# Side-chain changes in a minibinder for a DUF5063 protein

The target is a DUF5063 domain-containing protein from Sphingomonadales.

Target sequence: MNKWLLPGDKAWWRNGLNWVDSRHCANRNDARNLPMAHPTTASMVSAINAYLAFLKEEPESEIQRLANLCEALDCLVVEYHPVPDIEPDTVVASPSVPYEPLAARASASFPELGLYAVVDPIQGMDQEVMLGDAIDDLADIALDLSSVLLLVENGAVNGAMWEFRFGYQTHWGAHLHQLRGYLHSVMY

Starting binder sequence: MSEEEKKELKEIYREILDVLIEILKNIDRMIRLNVGKDPELVKELKKLRHELKQLMKIVAKLEPLA

In silico complex, binder last:
Amino acid sequence: MNKWLLPGDKAWWRNGLNWVDSRHCANRNDARNLPMAHPTTASMVSAINAYLAFLKEEPESEIQRLANLCEALDCLVVEYHPVPDIEPDTVVASPSVPYEPLAARASASFPELGLYAVVDPIQGMDQEVMLGDAIDDLADIALDLSSVLLLVENGAVNGAMWEFRFGYQTHWGAHLHQLRGYLHSVMY
Amino acid sequence: MSEEEKKELKEIYREILDVLIEILKNIDRMIRLNVGKDPELVKELKKLRHELKQLMKIVAKLEPLA
């Protein structure tokens, strides 16, 4: 576990890597060979659920809410790394939810967040400054992660792990890292 | 299908996916360049981005099954 300390956080690092999913540990027989192969599905699902809760629950105070959001985003990144690179279960289209309700809920949950300056760090120094959209970032992350949860709920665990990794590498991860930098600037 | 043919097909799907990933990055850049300037274009680009992501997932799932 990293020793990074965020202002105002008590033991945020305990919710990431130090915690073993109690459902997984309590069901030792379903673990069946103990976490020898893929111990990470419960942790992945827990991190996804913690993030999505911000789009389902009533808002808390603004500062506590932003700090908790940052922690949830950080946990998604931490939980990405141990997810194994395995083949998906099927080639059929992944389940998805509509974007617009997610964006509406993100807007309601974080009305203080807005547009921010973005550059592509790999492009040259002459690039035009672009605008990121924090509400779009929140909704795009939620869109991809909702698909992952639907796959888990349908029993397609390998497909869920594959989509979690694929989305981090190609879509929701980029949104997350840009959003996370913006949130840091807002908070500090 | 022979193992050689399966390997060639997997490589083709990977090459297709690589192109689709670059297209996705370009669409995201176009969205970010037009946010606050052309909301109708941004709306259409977001629709295109969604369709492209669905295609990318299909292609990426075909690679390991080839």

All structures and outcomes here are computed predictions, with nothing measured in the laboratory.

## R49→H

Replacing R49 in the binder's second helix with histidine leaves the ranking about the same. Arginine forms salt bridges with target D136 and D140, whereas the shorter, largely neutral histidine rests against target H171. The bridges appear dispensable. The starting design remains the template, the best design so far and the basis of the next variant.

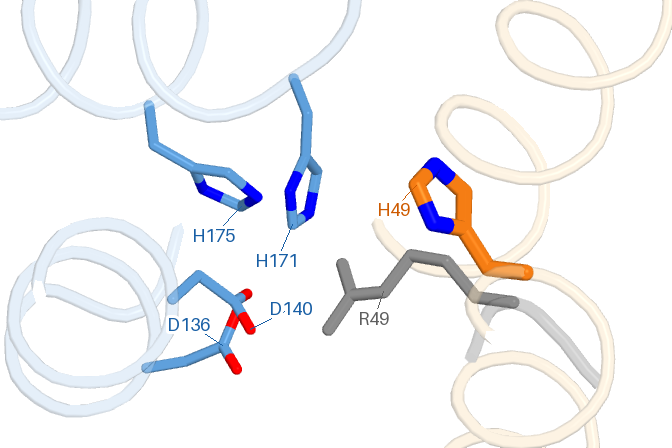
R49→H near target D136, D140, H171 and H175, with the old side chain gray, the new one orange and target residues blue. The close-ups each come from a single predicted structure, whose polar contacts are dashed; the text follows the consensus of the predictions, so the two can differ.

## L62→V

The change L62→V, late in the second helix, has little effect on predicted binding. Leucine touches V91 in a target loop, and the shorter valine finds no lasting partner, while binder K57 gains contact with target S94. The leucine contact seems to contribute little, and the template stands.

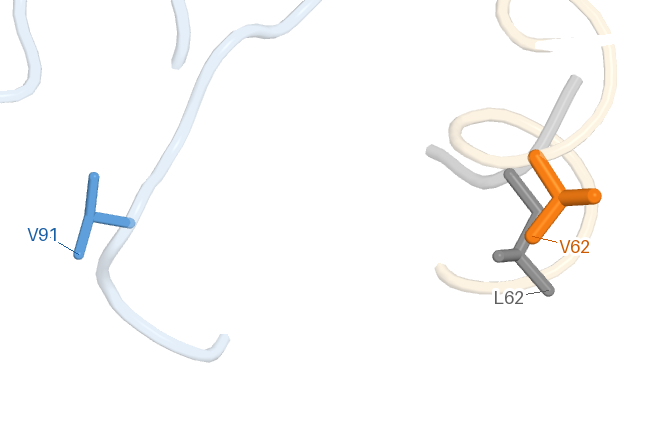
L62→V beside target V91.

## R49→N

With asparagine at binder position 49, the variant ranks level with the template. Both salt bridges, to target D136 and D140, disappear, this time with no steady contact in their place. Charge pairs often return little more than the cost of shedding their water, which may apply here. R49 stays.

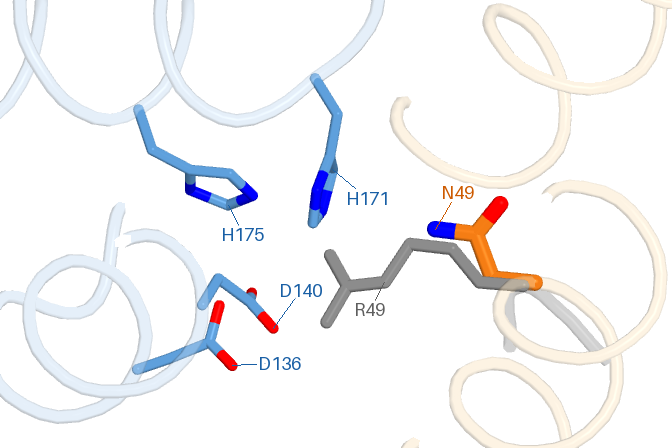
R49→N with target D136, D140, H171 and H175.

## L65→E

Near the binder's C terminus, L65→E leaves the modelled interface about as good as before. Leucine's nonpolar contact with target V91 gives way to a glancing approach to the like-charged target E87, and binder P64 loses contact with E87. This helix end appears tolerant, and the change is not kept.

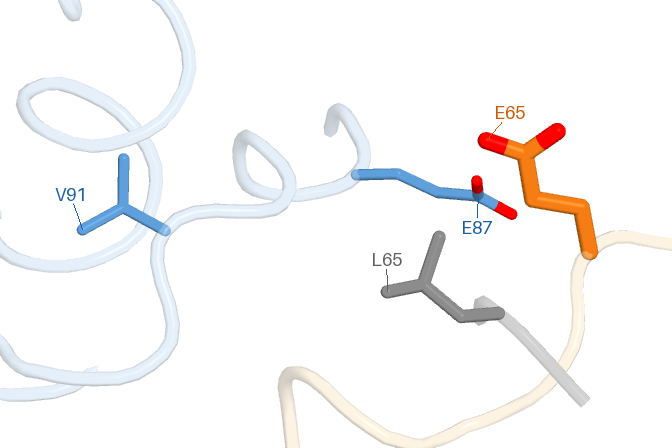
L65→E near target E87 and V91.

## V35→M

In the loop between the binder's helices, V35→M makes no appreciable difference to the ranking. Valine lies against target strand residues L115 and L131. The longer methionine keeps L131 but trades L115 for D133, apparently an even exchange, so the template retains valine.

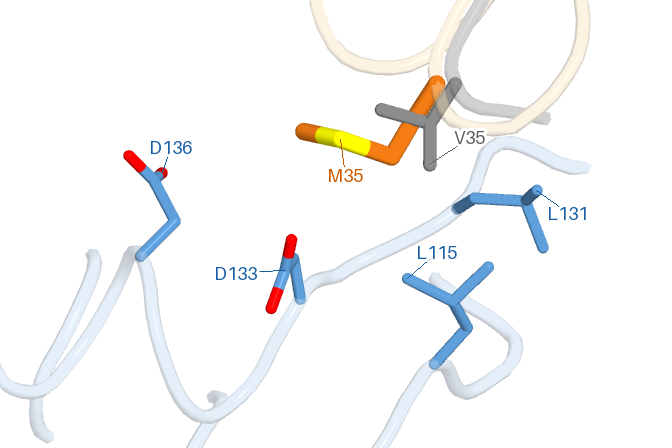
V35→M among target L115, L131, D133 and D136.

## L65→F

Phenylalanine at binder position 65 is predicted neither to improve nor to impair binding. The ring keeps leucine's contact with target V91 and adds T90, while binder M56 and K57 gain contacts with target T170 and F166, respectively. Broader contact alone brings no evident benefit, and L65 remains.

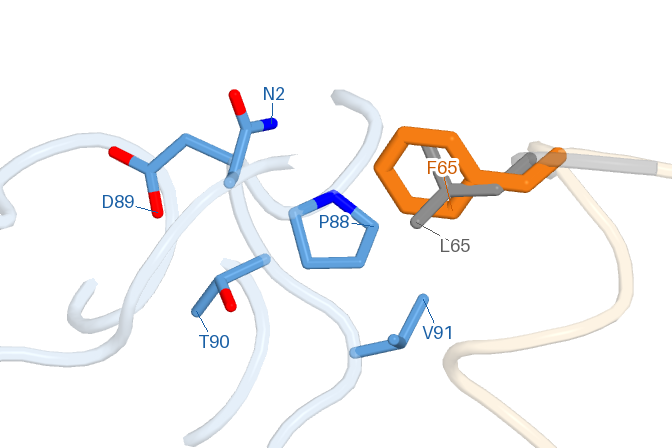
L65→F with target N2, P88, D89, T90 and V91.

## K37→Y

The binder loop change K37→Y ranks alongside the template and is set aside. Lysine's salt bridge with target E128 is lost, and tyrosine settles on no target residue. Although binder K57 picks up target F166, the simplest inference is that this bridge matters little.

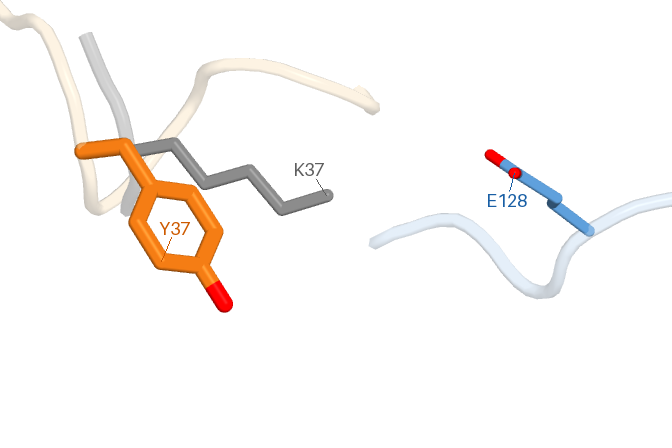
K37→Y beside target E128.

## K61→R

Exchanging K61 for arginine in the second helix leaves predicted binding essentially unchanged. Lysine lies against target P88, V91, W162 and E163, pairs with the charge of E163, and hydrogen-bonds to S94 and the V92 backbone. Arginine touches only target A93. Binder K57 takes over a hydrogen bond to S94, which may partly offset so wide a loss. The template keeps K61.

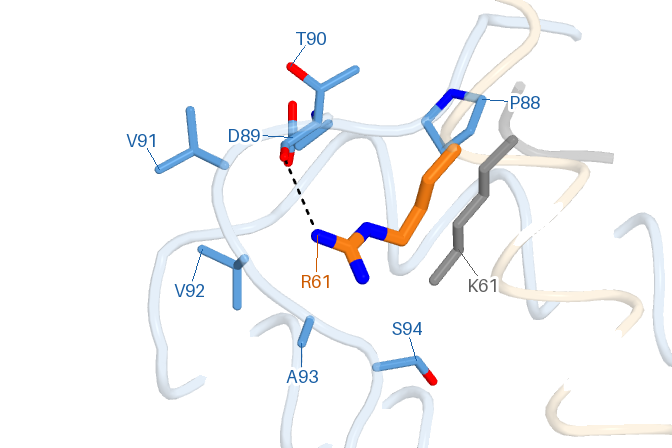
K61→R along the target loop from P88 to S94.

## R32→K

At the end of the binder's first helix, R32→K improves the modelled interface, and this variant becomes the template. Both residues lie against target M130 and L131, share a backbone-to-backbone hydrogen bond with L131, and hydrogen-bond to Q178. The contacts therefore do not explain the gain, though lysine's smaller charged tip may fit more easily.

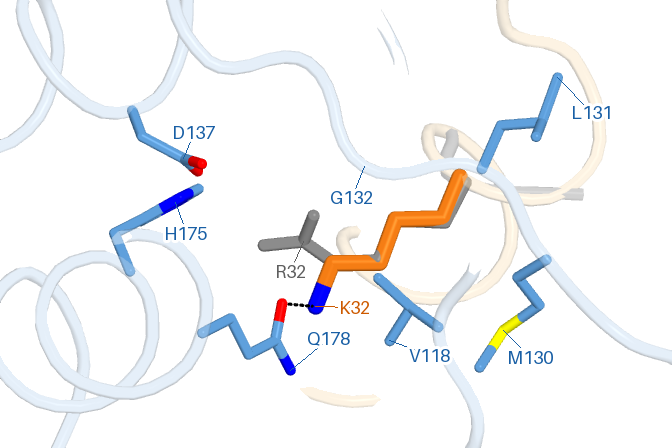
R32→K amid target residues including M130, L131, D137 and Q178.

## D28→E

Lengthening D28 to glutamate in the first helix is predicted to improve binding. Aspartate only grazes target H171 and H175, whereas glutamate hydrogen-bonds to both. The extra reach plausibly outweighs two costs: E28 sits near the like charges of target D136 and D140, and binder K61 loses its bond to the target V92 backbone. E28 is carried forward.

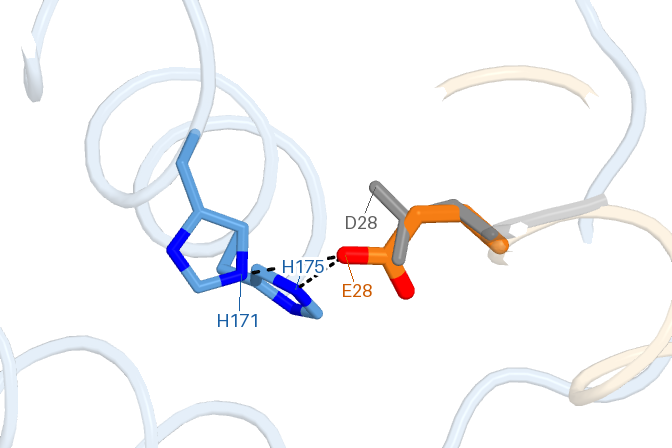
D28→E facing target H171 and H175.

## L24→H

One helical turn earlier in the binder, L24→H ranks higher and joins the template. Leucine scarcely reaches target T170, but histidine hydrogen-bonds to that residue's backbone and leans on target H171. A ring that can both pack and donate a hydrogen bond seems suited to this polar patch. Among other shifts, binder K57 gains a hydrogen bond to target S94, while binder K53 loses one to H171.

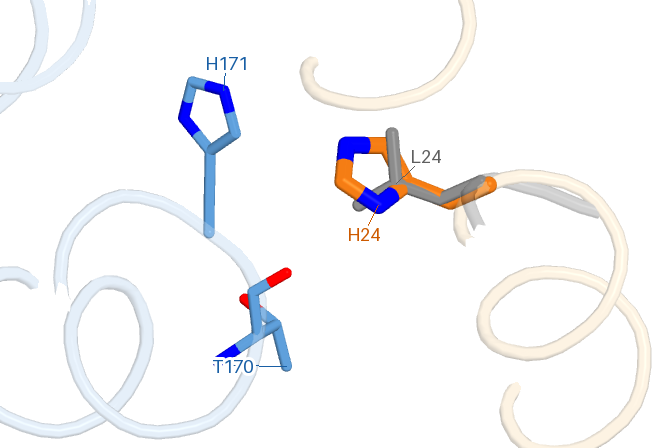
L24→H beside target T170 and H171.

## A60→I

With A60→I in the second helix, the modelled interface deteriorates sharply. Isoleucine meets the same target rings as alanine, W162 and F166, but its surroundings rearrange. Binder M56 loses target T170, and binder K57 loses target S94 and W162, while the first helix gains contacts with target E87 and F166. The branched side chain probably needs more room than the rings allow and displaces the helix. The template keeps alanine.

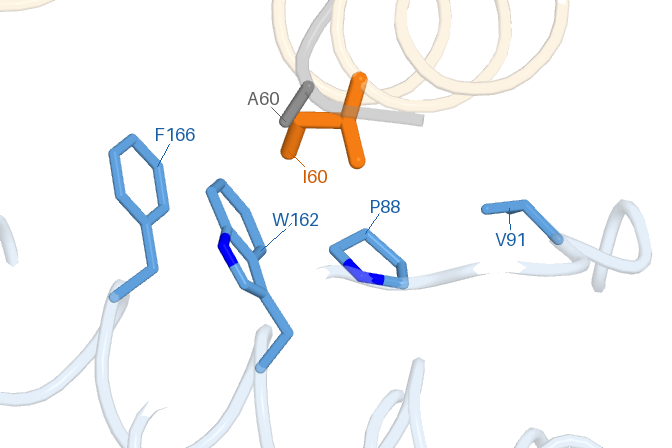
A60→I near target P88, V91, W162 and F166, with the old binder laid onto the new pose.

## P64→A

Toward the end of the second helix, P64→A lifts the ranking and is adopted. Proline contacts target E87, whereas alanine rests on target P88, and neighboring binder L65 now reaches both. Binder L17 regains target F166, though binder K57 loses target W162. Alanine restores a backbone NH and favors a regular helix, which may seat this end better against the target loop.

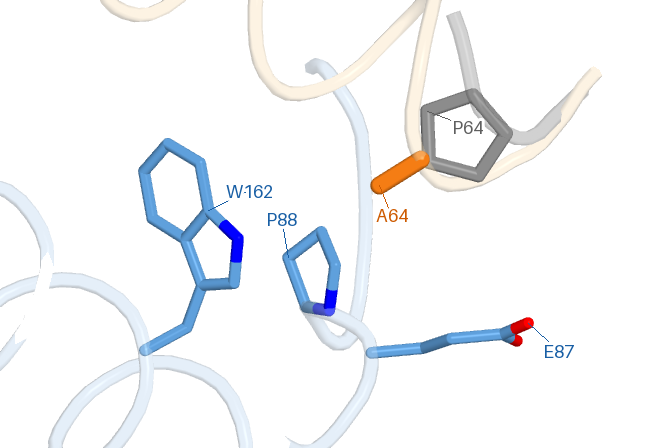
P64→A with target E87, P88 and W162.

## L62→W

Tryptophan at binder position 62 leaves the ranking much as it was. Like leucine, the large indole contacts only target V91. Together with the valine variant, this suggests a position indifferent to the size of its nonpolar side chain. L62 stays.

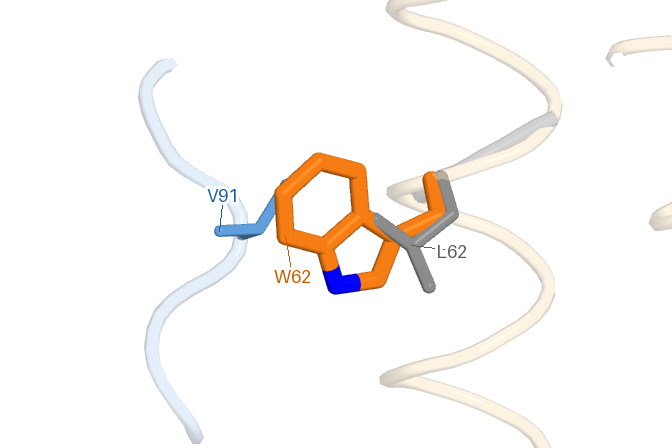
L62→W beside target V91.

## R49→Y

Predicted binding holds steady when binder R49 becomes tyrosine. The salt bridges to target D136 and D140 give way to packing against target H171 and a hydrogen bond to H175. Binder H50 gains contacts with target Y99 and D140, while binder E28 loses both its bond to H171 and its closeness to D136. Gains and losses may cancel, and the template is unchanged.

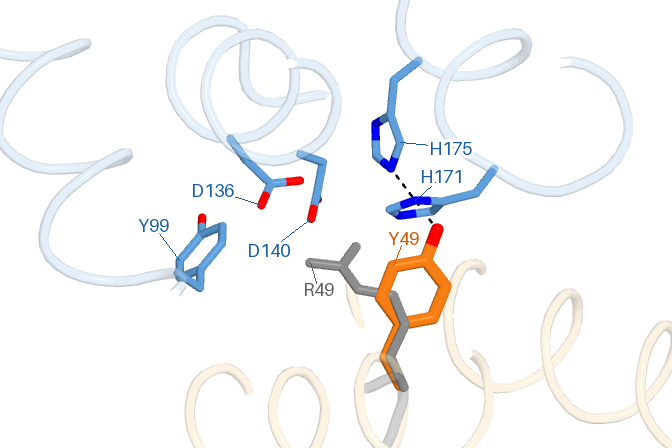
R49→Y among target Y99, D136, D140, H171 and H175.

## A60→G

Trimming binder A60 to glycine improves the modelled interface, and the change is kept. Alanine's methyl group presses on target W162 and F166, while glycine merely brushes W162. Elsewhere, binder K57 and I58 gain packing against target E163 and A93, respectively, and binder K37 re-forms its salt bridge with target E128. Glycine usually costs helix stability, but the order of glycine, alanine and isoleucine suggests that clearance over the rings matters more here.

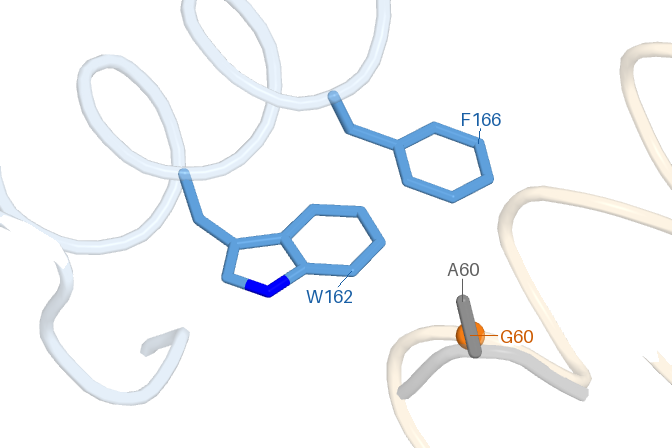
A60→G facing target W162 and F166.

## The resulting design

The best design combines L24→H, D28→E, R32→K, A60→G and P64→A. It ranks far higher than the start, and its interface is predicted with confidence.

Final binder sequence: MSEEEKKELKEIYREILDVLIEIHKNIERMIKLNVGKDPELVKELKKLRHELKQLMKIVGKLEALA

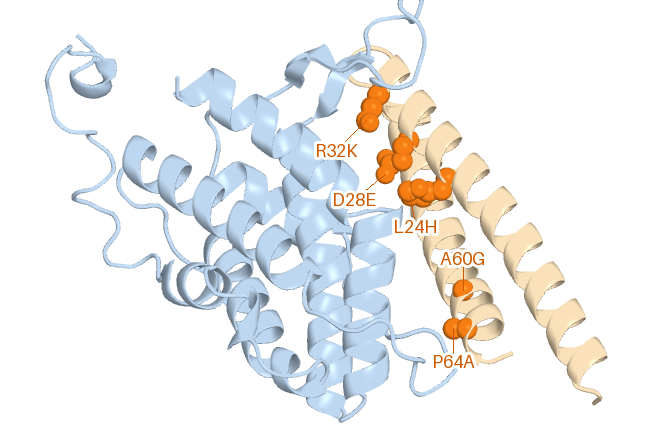
The final complex, with the target pale blue, the binder pale orange and side chains that differ from the start as orange spheres.

## What this target wants from a binder

On the binder's first helix, the predictions favor polar side chains that reach their partners: histidine at 24 for the target T170 backbone, and glutamate at 28 for target H171 and H175. At 32, whose backbone pairs with target L131, they prefer lysine to arginine.

On the second helix, they favor minimal bulk at 60, opposite target W162 and F166, and alanine over proline at 64, against target P88. Binder L17, I21 and M56 supply nonpolar cover for target F166 and T170, while binder K46, K53 and K57 pair with target D136, D144 and E163, respectively. No variant tests these six positions, so their value is inferred from contacts alone.

The clearest thing to avoid is a bulky, branched residue at 60. Binder positions 35, 37, 49, 61, 62 and 65 tolerate the changes tried without predicted gain, so neither a salt bridge nor a larger contact surface should be assumed to help.